Interviewer: The target is a DNA-binding transcriptional regulator of the ArsR family: MLNDEPTAADEVFHALADANRRAIIERLTRGPATVSELARFLGVTVAATVQHLQVLQASELVRSEKAGRVRTCRLDPSGLRRAEEWLRHRRTTWERRLDRLGDVLGESPPEHASTQTKTTDGTPEETGS

The starting binder is an antibody Fv: VH: QVQLQESGPGLVKPSETLSLTCTVSGFSVTSAQWHWVRQAPGKGLEWLGVIDYEGDTPYNTPFTSRLTISVDTSKNQFSLKLSSVTAADTAVYYCARYGGGVIVHWGQGTLVTVSS VL: EIVLTQSPDFQSVTPKEKVTITCRASQSVLKFLHWYQQKPDQSPKLLIKHATTLVSGIPSRFSGSGSGTDFTLTINSLEAEDAATYYCQQTFDEPYTFGQGTKLEIK

Predicted structure:
């Protein structure tokens, strides 16, 4: 069964479905921030921020460290890489299905089948800043 | 409908403490983050600081030694105290509500003049 | 601290013209930049939040664009009531600084 990969991807996509959690990720692209700074940035309570951070940590999108009473958060690239790889795997599977359909239909010479899907999105480098 | 109204003395002597209160109507003072912003005559807006849900008060750097922001939940108010004022502190002072990552409501503003 | 620099400082404009005001941040603020309008003797009013989102009740002639360090407020077909001072503010990192303002007057 494919329990581990779908479950890990599900957690990442669930974590990113919330606007506040996406805002946290965006803020952390500049560097670490304390839980209090993130709460002020979002305009919410520390308790609400901790709930968001628990979801982000469970999906390995964020990690935190404690130094005394201050908890500092930073991006964890592990979760994002897993989501990217899951999406890449699905595109490759879809591309293989299109190639097989082309072979069954007896279309143009086989050397064209691998180029029937032209995608320039090889990297998830979003520079919306 | 949310309303914010600043109140306090319009004239303060140099070296004394400027003290303002923002009265909040239509919204609980405990349910938002509250900012203070000022505007010297003919000048731009200057962010002073915030009091968050936990009562923590980060201030803009020039004010860290002189500024105090506090909340009075029994009166549904929050307040600003600025110590050791000079003529440079003459400004219109605004209280403001922060929500959704931006200031969404502004008070009417009150002019405070620092003069002998 | 993130410094916001607006351009121009002042512009005298004719009604129905298109007006463009810029805000440049000293560091990336991503989309966490907002625009306020302040008419004489009034409090500021939020126009645009998060760089591009028009606030409910604000006329559609106002729009915002940009991200990162370069932002633009556009007024398509200026009306007389748009004479005001316009400020950008970033809320990406404390302290939440404002631009110096852009004053628009009607010719």
């Amino acid at each position: 069964m494919l329990n581990d990969e779908p479950t890990a991807a599900d957690e990442v996509f669930h974590a990113l479905a919330d606007a506040n959690r996406r805002a946290i990720i965006e803020r952390l692209t500049r560097g670490p921030a304390t839980v209090s700074e993130l709460a002020r940035f979002l305009g919410v309570t520390v308790a609400a921020t901790v709930q968001h951070l628990q979801v982000l940590q469970a999906s390995e999108l964020v990690r935190s460290e404690k130094a005394g009473r201050v908890r500092t958060c930073r991006l964890d690239p592990s979760g994002l890489r897993r989501a990217e790889e899951w999406l890449r795997h699905r595109r490759t599977t879809w591309e293989r299905r299109l190639d097989r359909l082309g072979d069954v239909l007896g279309e143009s010479p086989p050397e064209h089948a691998s180029t029937q899907t032209k995608t320039t999105d090889g990297t998830p480098e979003e520079t919306g800043s | 409908q949310v309303q914010l109204q600043e109140s306090g003395p319009g004239l303060v002597k140099p070296s004394e403490t400027l003290s303002l209160t923002c009265t909040v109507s239509g919204f609980s003072v405990t349910s938002a983050q509250w900012h203070w912003v000022r505007q010297a005559p003919g000048k731009g807006l200057e962010w002073l600081g915030v009091i968050d849900y936990e009562g923590d008060t980060p201030y803009n750097t020039p004010f860290t030694s002189r500024l105090t922001i506090s909340v009075d939940t029994s009166k549904n108010q929050f307040s600003l105290k600025l110590s050791s004022v000079t003529a440079a502190d003459t400004a219109v002072y605004y209280c403001a509500r922060y929500g959704g990552g931006v200031i969404v409501h502004w008070g009417q503003g009150t002019l405070v003049t620092v003069s002998s | 601290e993130i410094v916001l620099t607006q351009s121009p400082d002042f512009q005298s404009v004719t009604p129905k013209e298109k007006v463009t005001i810029t805000c440049r941040a000293s560091q990336s603020v991503l989309k966490f930049l907002h625009w306020y309008q302040q008419k004489p003797d009034q409090s500021p009013k939020l126009l645009i939040k998060h760089a591009t989102t028009l606030v409910s009740g604000i006329p559609s002639r106002f729009s915002g664009s940009g991200s990162g360090t370069d932002f633009t407020l556009t007024i398509n077909s200026l009306e007389a009531e748009d004479a005001a001072t316009y400020y950008c503010q970033q809320t990406f990192d404390e302290p939440y600084t404002f631009g110096q303002g852009t004053k628009l007057e009607i010719k």

Where do they meet?

Designer: At a helical surface carrying target R27, R30, R40 and F41, and the adjoining loop, G43 to T45. Binder residues are marked HC or LC for heavy or light chain, unmarked residues are the target's, and numbering is sequential along each chain. All structures and binding effects here are computed, not measured.

Interviewer: The first step is LC S28Y with LC E94W. The serine has no steady contact, and the glutamate forms a salt bridge with R40. Is this version a better binder?

Designer: No, it is predicted to be far poorer, with no reliable pose. Tryptophan cannot pair charges with R40, a plausible cause, though the edits aren't separated. The starting design remains the parent, the best so far.

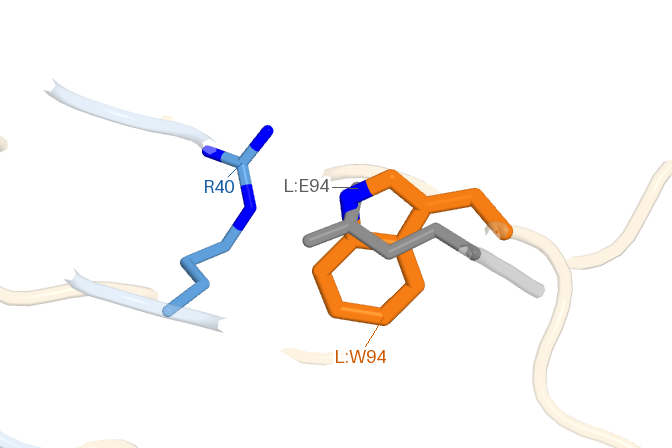
LC E94W beside target R40, with the old side chain gray, the new one orange and the target blue. The close-ups each come from a single predicted structure, whose polar contacts are dashed; the description keeps to bonds found in a majority of the models.

Interviewer: Suppose HC Q33N, HC Y53L, HC P58F and LC Y96L are present. HC Q33 hydrogen-bonds to the A39 and V44 backbones, HC Y53 lies against V44 and T45, HC P58 meets R40, and LC Y96 grazes R40 and F41. Does binding suffer?

Designer: No, predicted binding is about as good as before, and the parent stays. HC N33 bonds to the R40 backbone, HC L53 keeps V44, HC F58 only brushes R40, and LC L96 has no steady contact. The new bond may offset the losses.

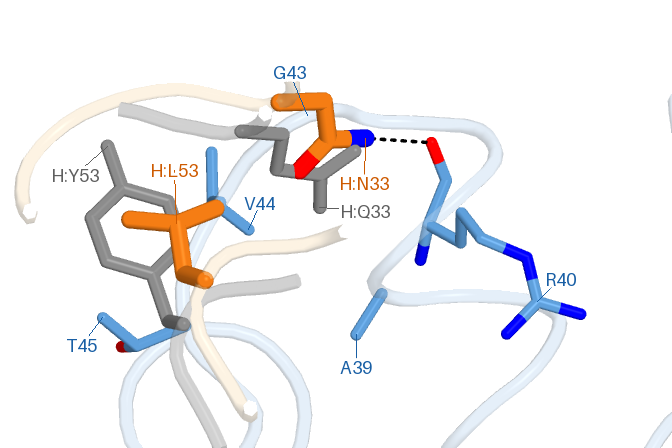
HC Q33N and HC Y53L with target A39, R40, G43, V44 and T45.

Interviewer: What happens with HC D52N and LC F32Q? The aspartate forms a salt bridge with R40, and the phenylalanine rests against A23 and F41.

Designer: Predicted binding weakens sharply, and no dependable pose emerges. Removing a charge pair, making a nonpolar contact polar, or both could be responsible.

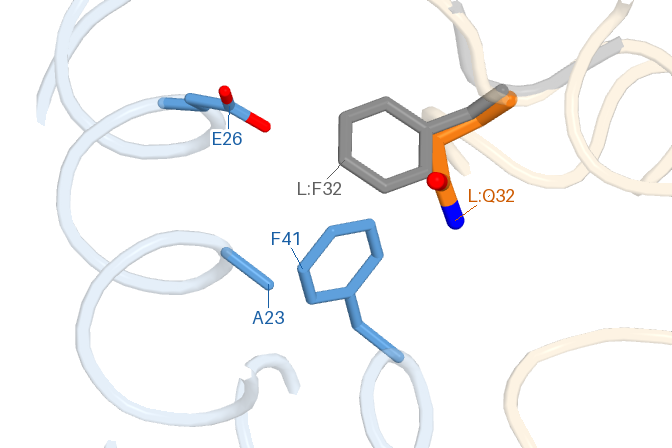
LC F32Q laid onto the parent's pose, with target A23, E26 and F41.

Interviewer: Take HC Y53L with LC F92L. The tyrosine touches V44 and T45, while the phenylalanine lies along R27 and R30, its backbone bonding to R27. Does this beat the parent?

Designer: Yes, it is predicted to bind better and becomes the parent. Both leucines keep those contacts, suggesting that neither site needs a ring. HC Q33 also trades its A39 and V44 bonds for one to the R40 backbone and leaves G43. Neither edit can take sole credit.

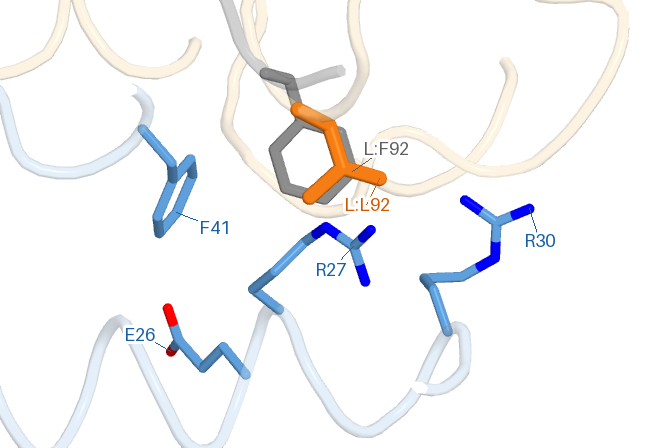
LC F92L with target E26, R27, R30 and F41.

Interviewer: Suppose HC L53E and LC F32M are present. The leucine covers V44 and T45, and the phenylalanine now meets E26 and F41. Is the binder poorer?

Designer: Yes, far poorer in the prediction, with no settled pose. A charge probably suits V44 badly, and flexible methionine may not replace a flat ring against F41.

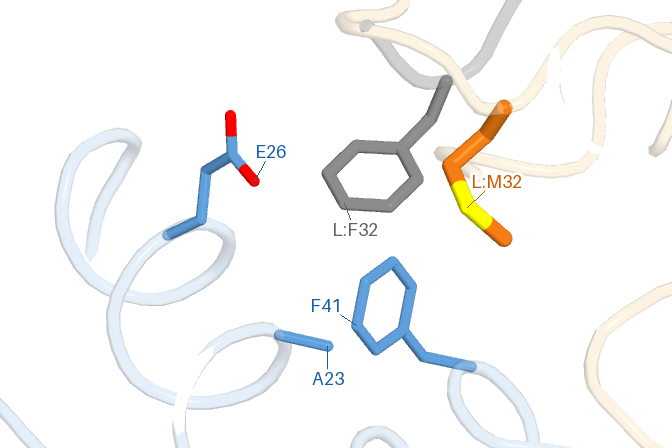
LC F32M with target A23, E26 and F41.

Interviewer: What about HC V50D with LC L92M, LC D93W and LC E94Q? HC V50 skims R40, LC L92 contacts R27 and R30, and LC D93 and LC E94 pair with R27 and R40 respectively.

Designer: Binding is expected to fall steeply, and the pose is uncertain. Two salt bridges lose their acids, and the added aspartate apparently cannot compensate.

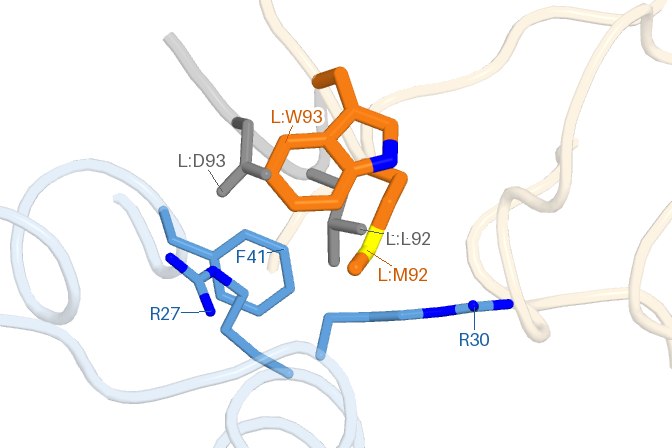
LC L92M and LC D93W with target R27, R30 and F41.

Interviewer: Is a version with HC Q33N and LC L92F better? The glutamine lies against R40 and bonds to its backbone. The leucine touches R27 and R30, with a backbone bond to R27.

Designer: No, it is predicted to be much poorer. HC N33 keeps its hydrogen bond but stops packing against R40, perhaps because it is shorter. LC F92 touches both arginines but lacks the R27 bond. That bond exists with phenylalanine in the starting design, so the ring alone doesn't explain the loss.

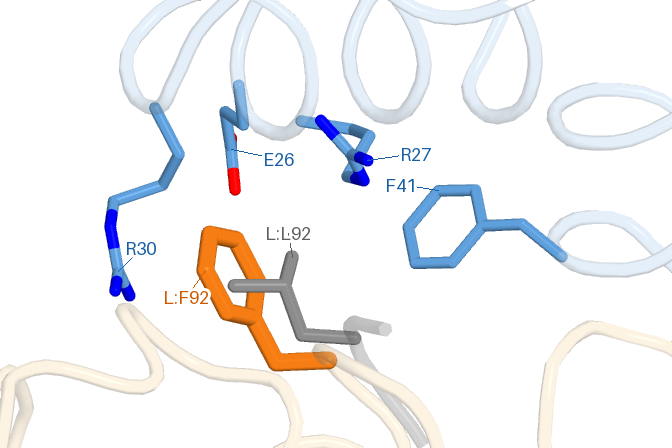
LC L92F with target E26, R27, R30 and F41.

Interviewer: Suppose the binder carries HC Q33E, HC P58Q, LC L30T and LC F32W. Both original HC residues contact R40, LC L30 meets E26 and R30, and LC F32 meets E26 and F41. Does it become poorer?

Designer: Yes, by a large predicted margin, without a trustworthy pose. Tryptophan may be too bulky beside F41, but four simultaneous edits obscure the cause.

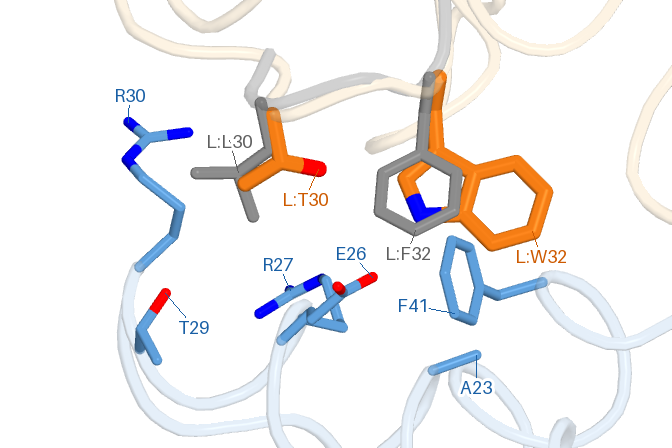
LC F32W and LC L30T laid onto the parent's pose, near target E26, R30 and F41.

Interviewer: What follows from HC L53Q, HC Y98F, HC G101F and LC L92R? HC L53 covers V44 and T45, HC Y98 bonds to the F41 backbone and touches G43, HC G101 grazes F41 and L42, and LC L92 lies along R27 and R30.

Designer: Computed binding drops greatly, with no clear placement. An arginine facing two target arginines may be repelled, and glutamine offers V44 less nonpolar surface.

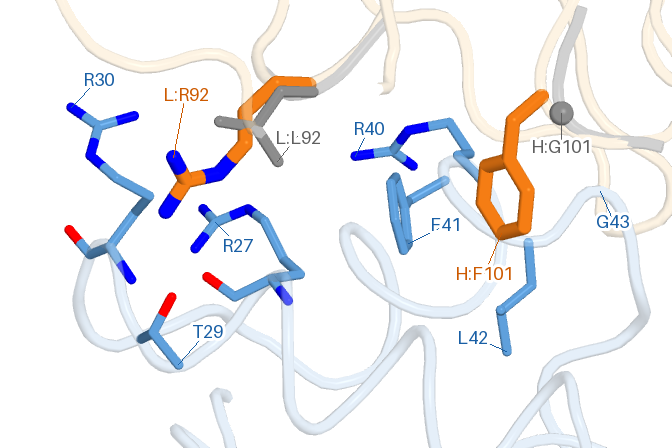
LC L92R and HC G101F laid onto the parent's pose, near target R27, R30, F41 and L42.

Interviewer: Consider HC E54D with LC L30A. The glutamate touches V46 and bonds to its backbone, and the leucine contacts E26 and R30. Is this better than the parent?

Designer: Yes, predicted binding improves, and both edits carry forward. HC D54 keeps the V46 contacts and adds T45. LC A30 retains only E26, but LC I2 and LC D93 now lie against R30, and LC L92 reaches F41. The shorter side chains may let the surfaces settle closer.

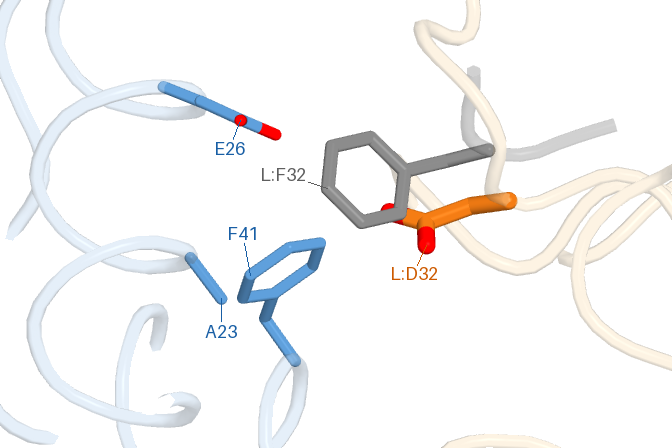
LC F32D with target A23, E26 and F41.

Interviewer: And where does HC D56S with LC F32D belong?

Designer: That step comes just before HC E54D and LC L30A, on the earlier parent, where HC D56 skims S36 and R40 and LC F32 meets E26 and F41. It is predicted to bind far worse, with no reliable pose, and is not kept. Aspartate removes the ring from F41 and may repel E26. The parent from here on carries HC E54D and LC L30A.

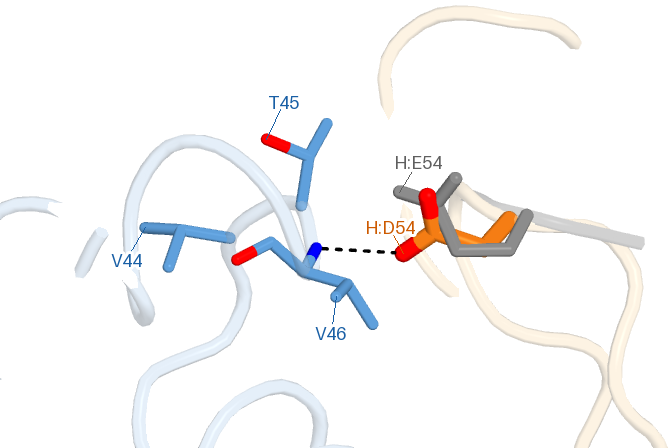
HC E54D with target V44, T45 and V46.

Interviewer: Suppose HC Q33N, HC P58F, HC Y98L and LC Y96L are introduced. The glutamine and proline contact R40, and both tyrosines bond to the F41 backbone. What happens?

Designer: Binding is predicted to weaken. Both F41 bonds disappear, HC F58 and HC L98 make only glancing contact, and LC A30 leaves E26. HC N33 keeps its backbone bond, but the thinner interface probably explains the decline.

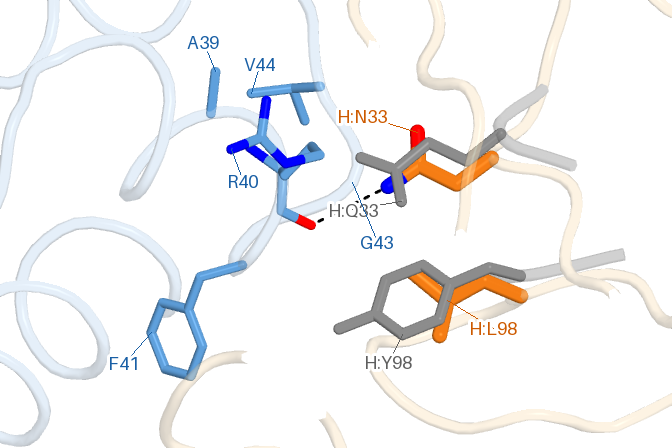
HC Q33N and HC Y98L with target R40, F41 and G43.

Interviewer: Is a version with HC Y98F, HC G100D, HC G101L and LC Y96R better? The tyrosines bond to the F41 backbone, HC G100 has no steady contact, and HC G101 brushes F41.

Designer: Yes, it is predicted to bind better and becomes the parent. HC L101 nestles against F41 and L42, LC R96 bonds to the R40 backbone, and HC F98 keeps G43, while HC D100 finds no steady partner. The new contacts may outweigh the lost tyrosine bonds.

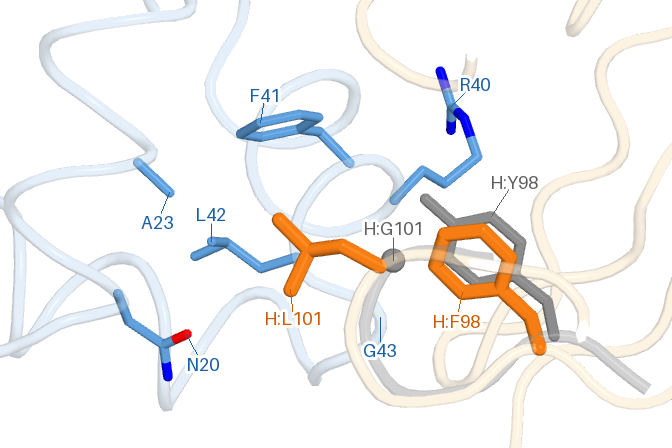
HC Y98F and HC G101L with target R40, F41, L42 and G43.

Interviewer: Suppose HC Q33T and LC F32L are present. The glutamine holds R40, and the phenylalanine spans A23, E26 and F41. Is the binder poorer?

Designer: Yes, far poorer by prediction. HC T33 merely grazes G43, LC L32 keeps only F41, and HC F98 leaves G43. New contacts from HC V50 to R40 and LC L92 to E26 apparently cannot make up for the lost reach.

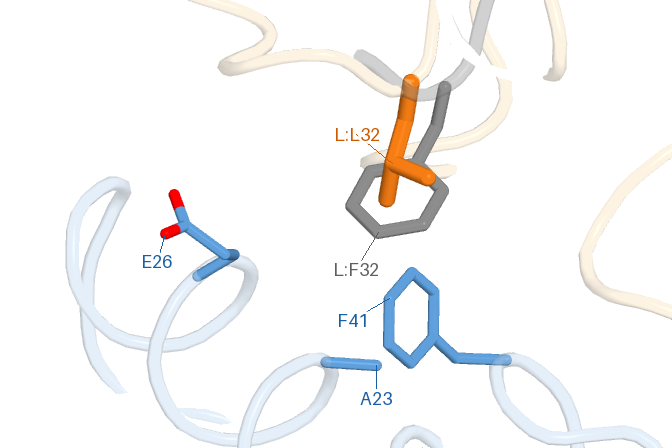
LC F32L with target A23, E26 and F41.

Interviewer: Which design is best overall?

Designer: The current parent, predicted to bind far better than the start, and with a confident interface. It carries Y53L, E54D, Y98F, G100D and G101L on HC, and L30A, F92L and Y96R on LC: VH: QVQLQESGPGLVKPSETLSLTCTVSGFSVTSAQWHWVRQAPGKGLEWLGVIDLDGDTPYNTPFTSRLTISVDTSKNQFSLKLSSVTAADTAVYYCARFGDLVIVHWGQGTLVTVSS VL: EIVLTQSPDFQSVTPKEKVTITCRASQSVAKFLHWYQQKPDQSPKLLIKHATTLVSGIPSRFSGSGSGTDFTLTINSLEAEDAATYYCQQTLDEPRTFGQGTKLEIK

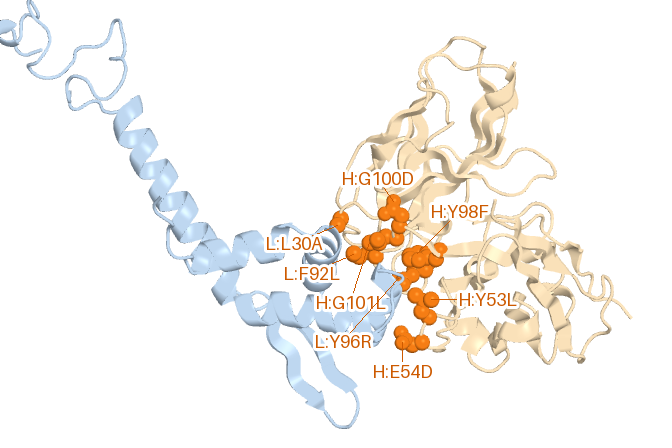
The final complex, with the target pale blue, the binder pale orange and side chains that differ from the start as orange spheres.

Interviewer: What does this target want from a binder?

Designer: The predictions favor acids facing its arginines: HC D52 and LC E94 at R40, and LC D93 at R27 and R30. They favor hydrogen bonds to its backbone, from HC Q33 and LC R96 at R40 and HC D54 at V46. For packing, they favor LC F32 and HC L101 around F41, HC F98 at G43, HC L53 at V44 and T45, LC L92 along R27 and R30, and a small LC A30 at E26.

They disfavor removing those acids, shortening HC Q33, replacing LC F32, or putting polar or charged side chains in place of HC L53 or LC L92. Every step combines edits, so each single-position preference remains an inference.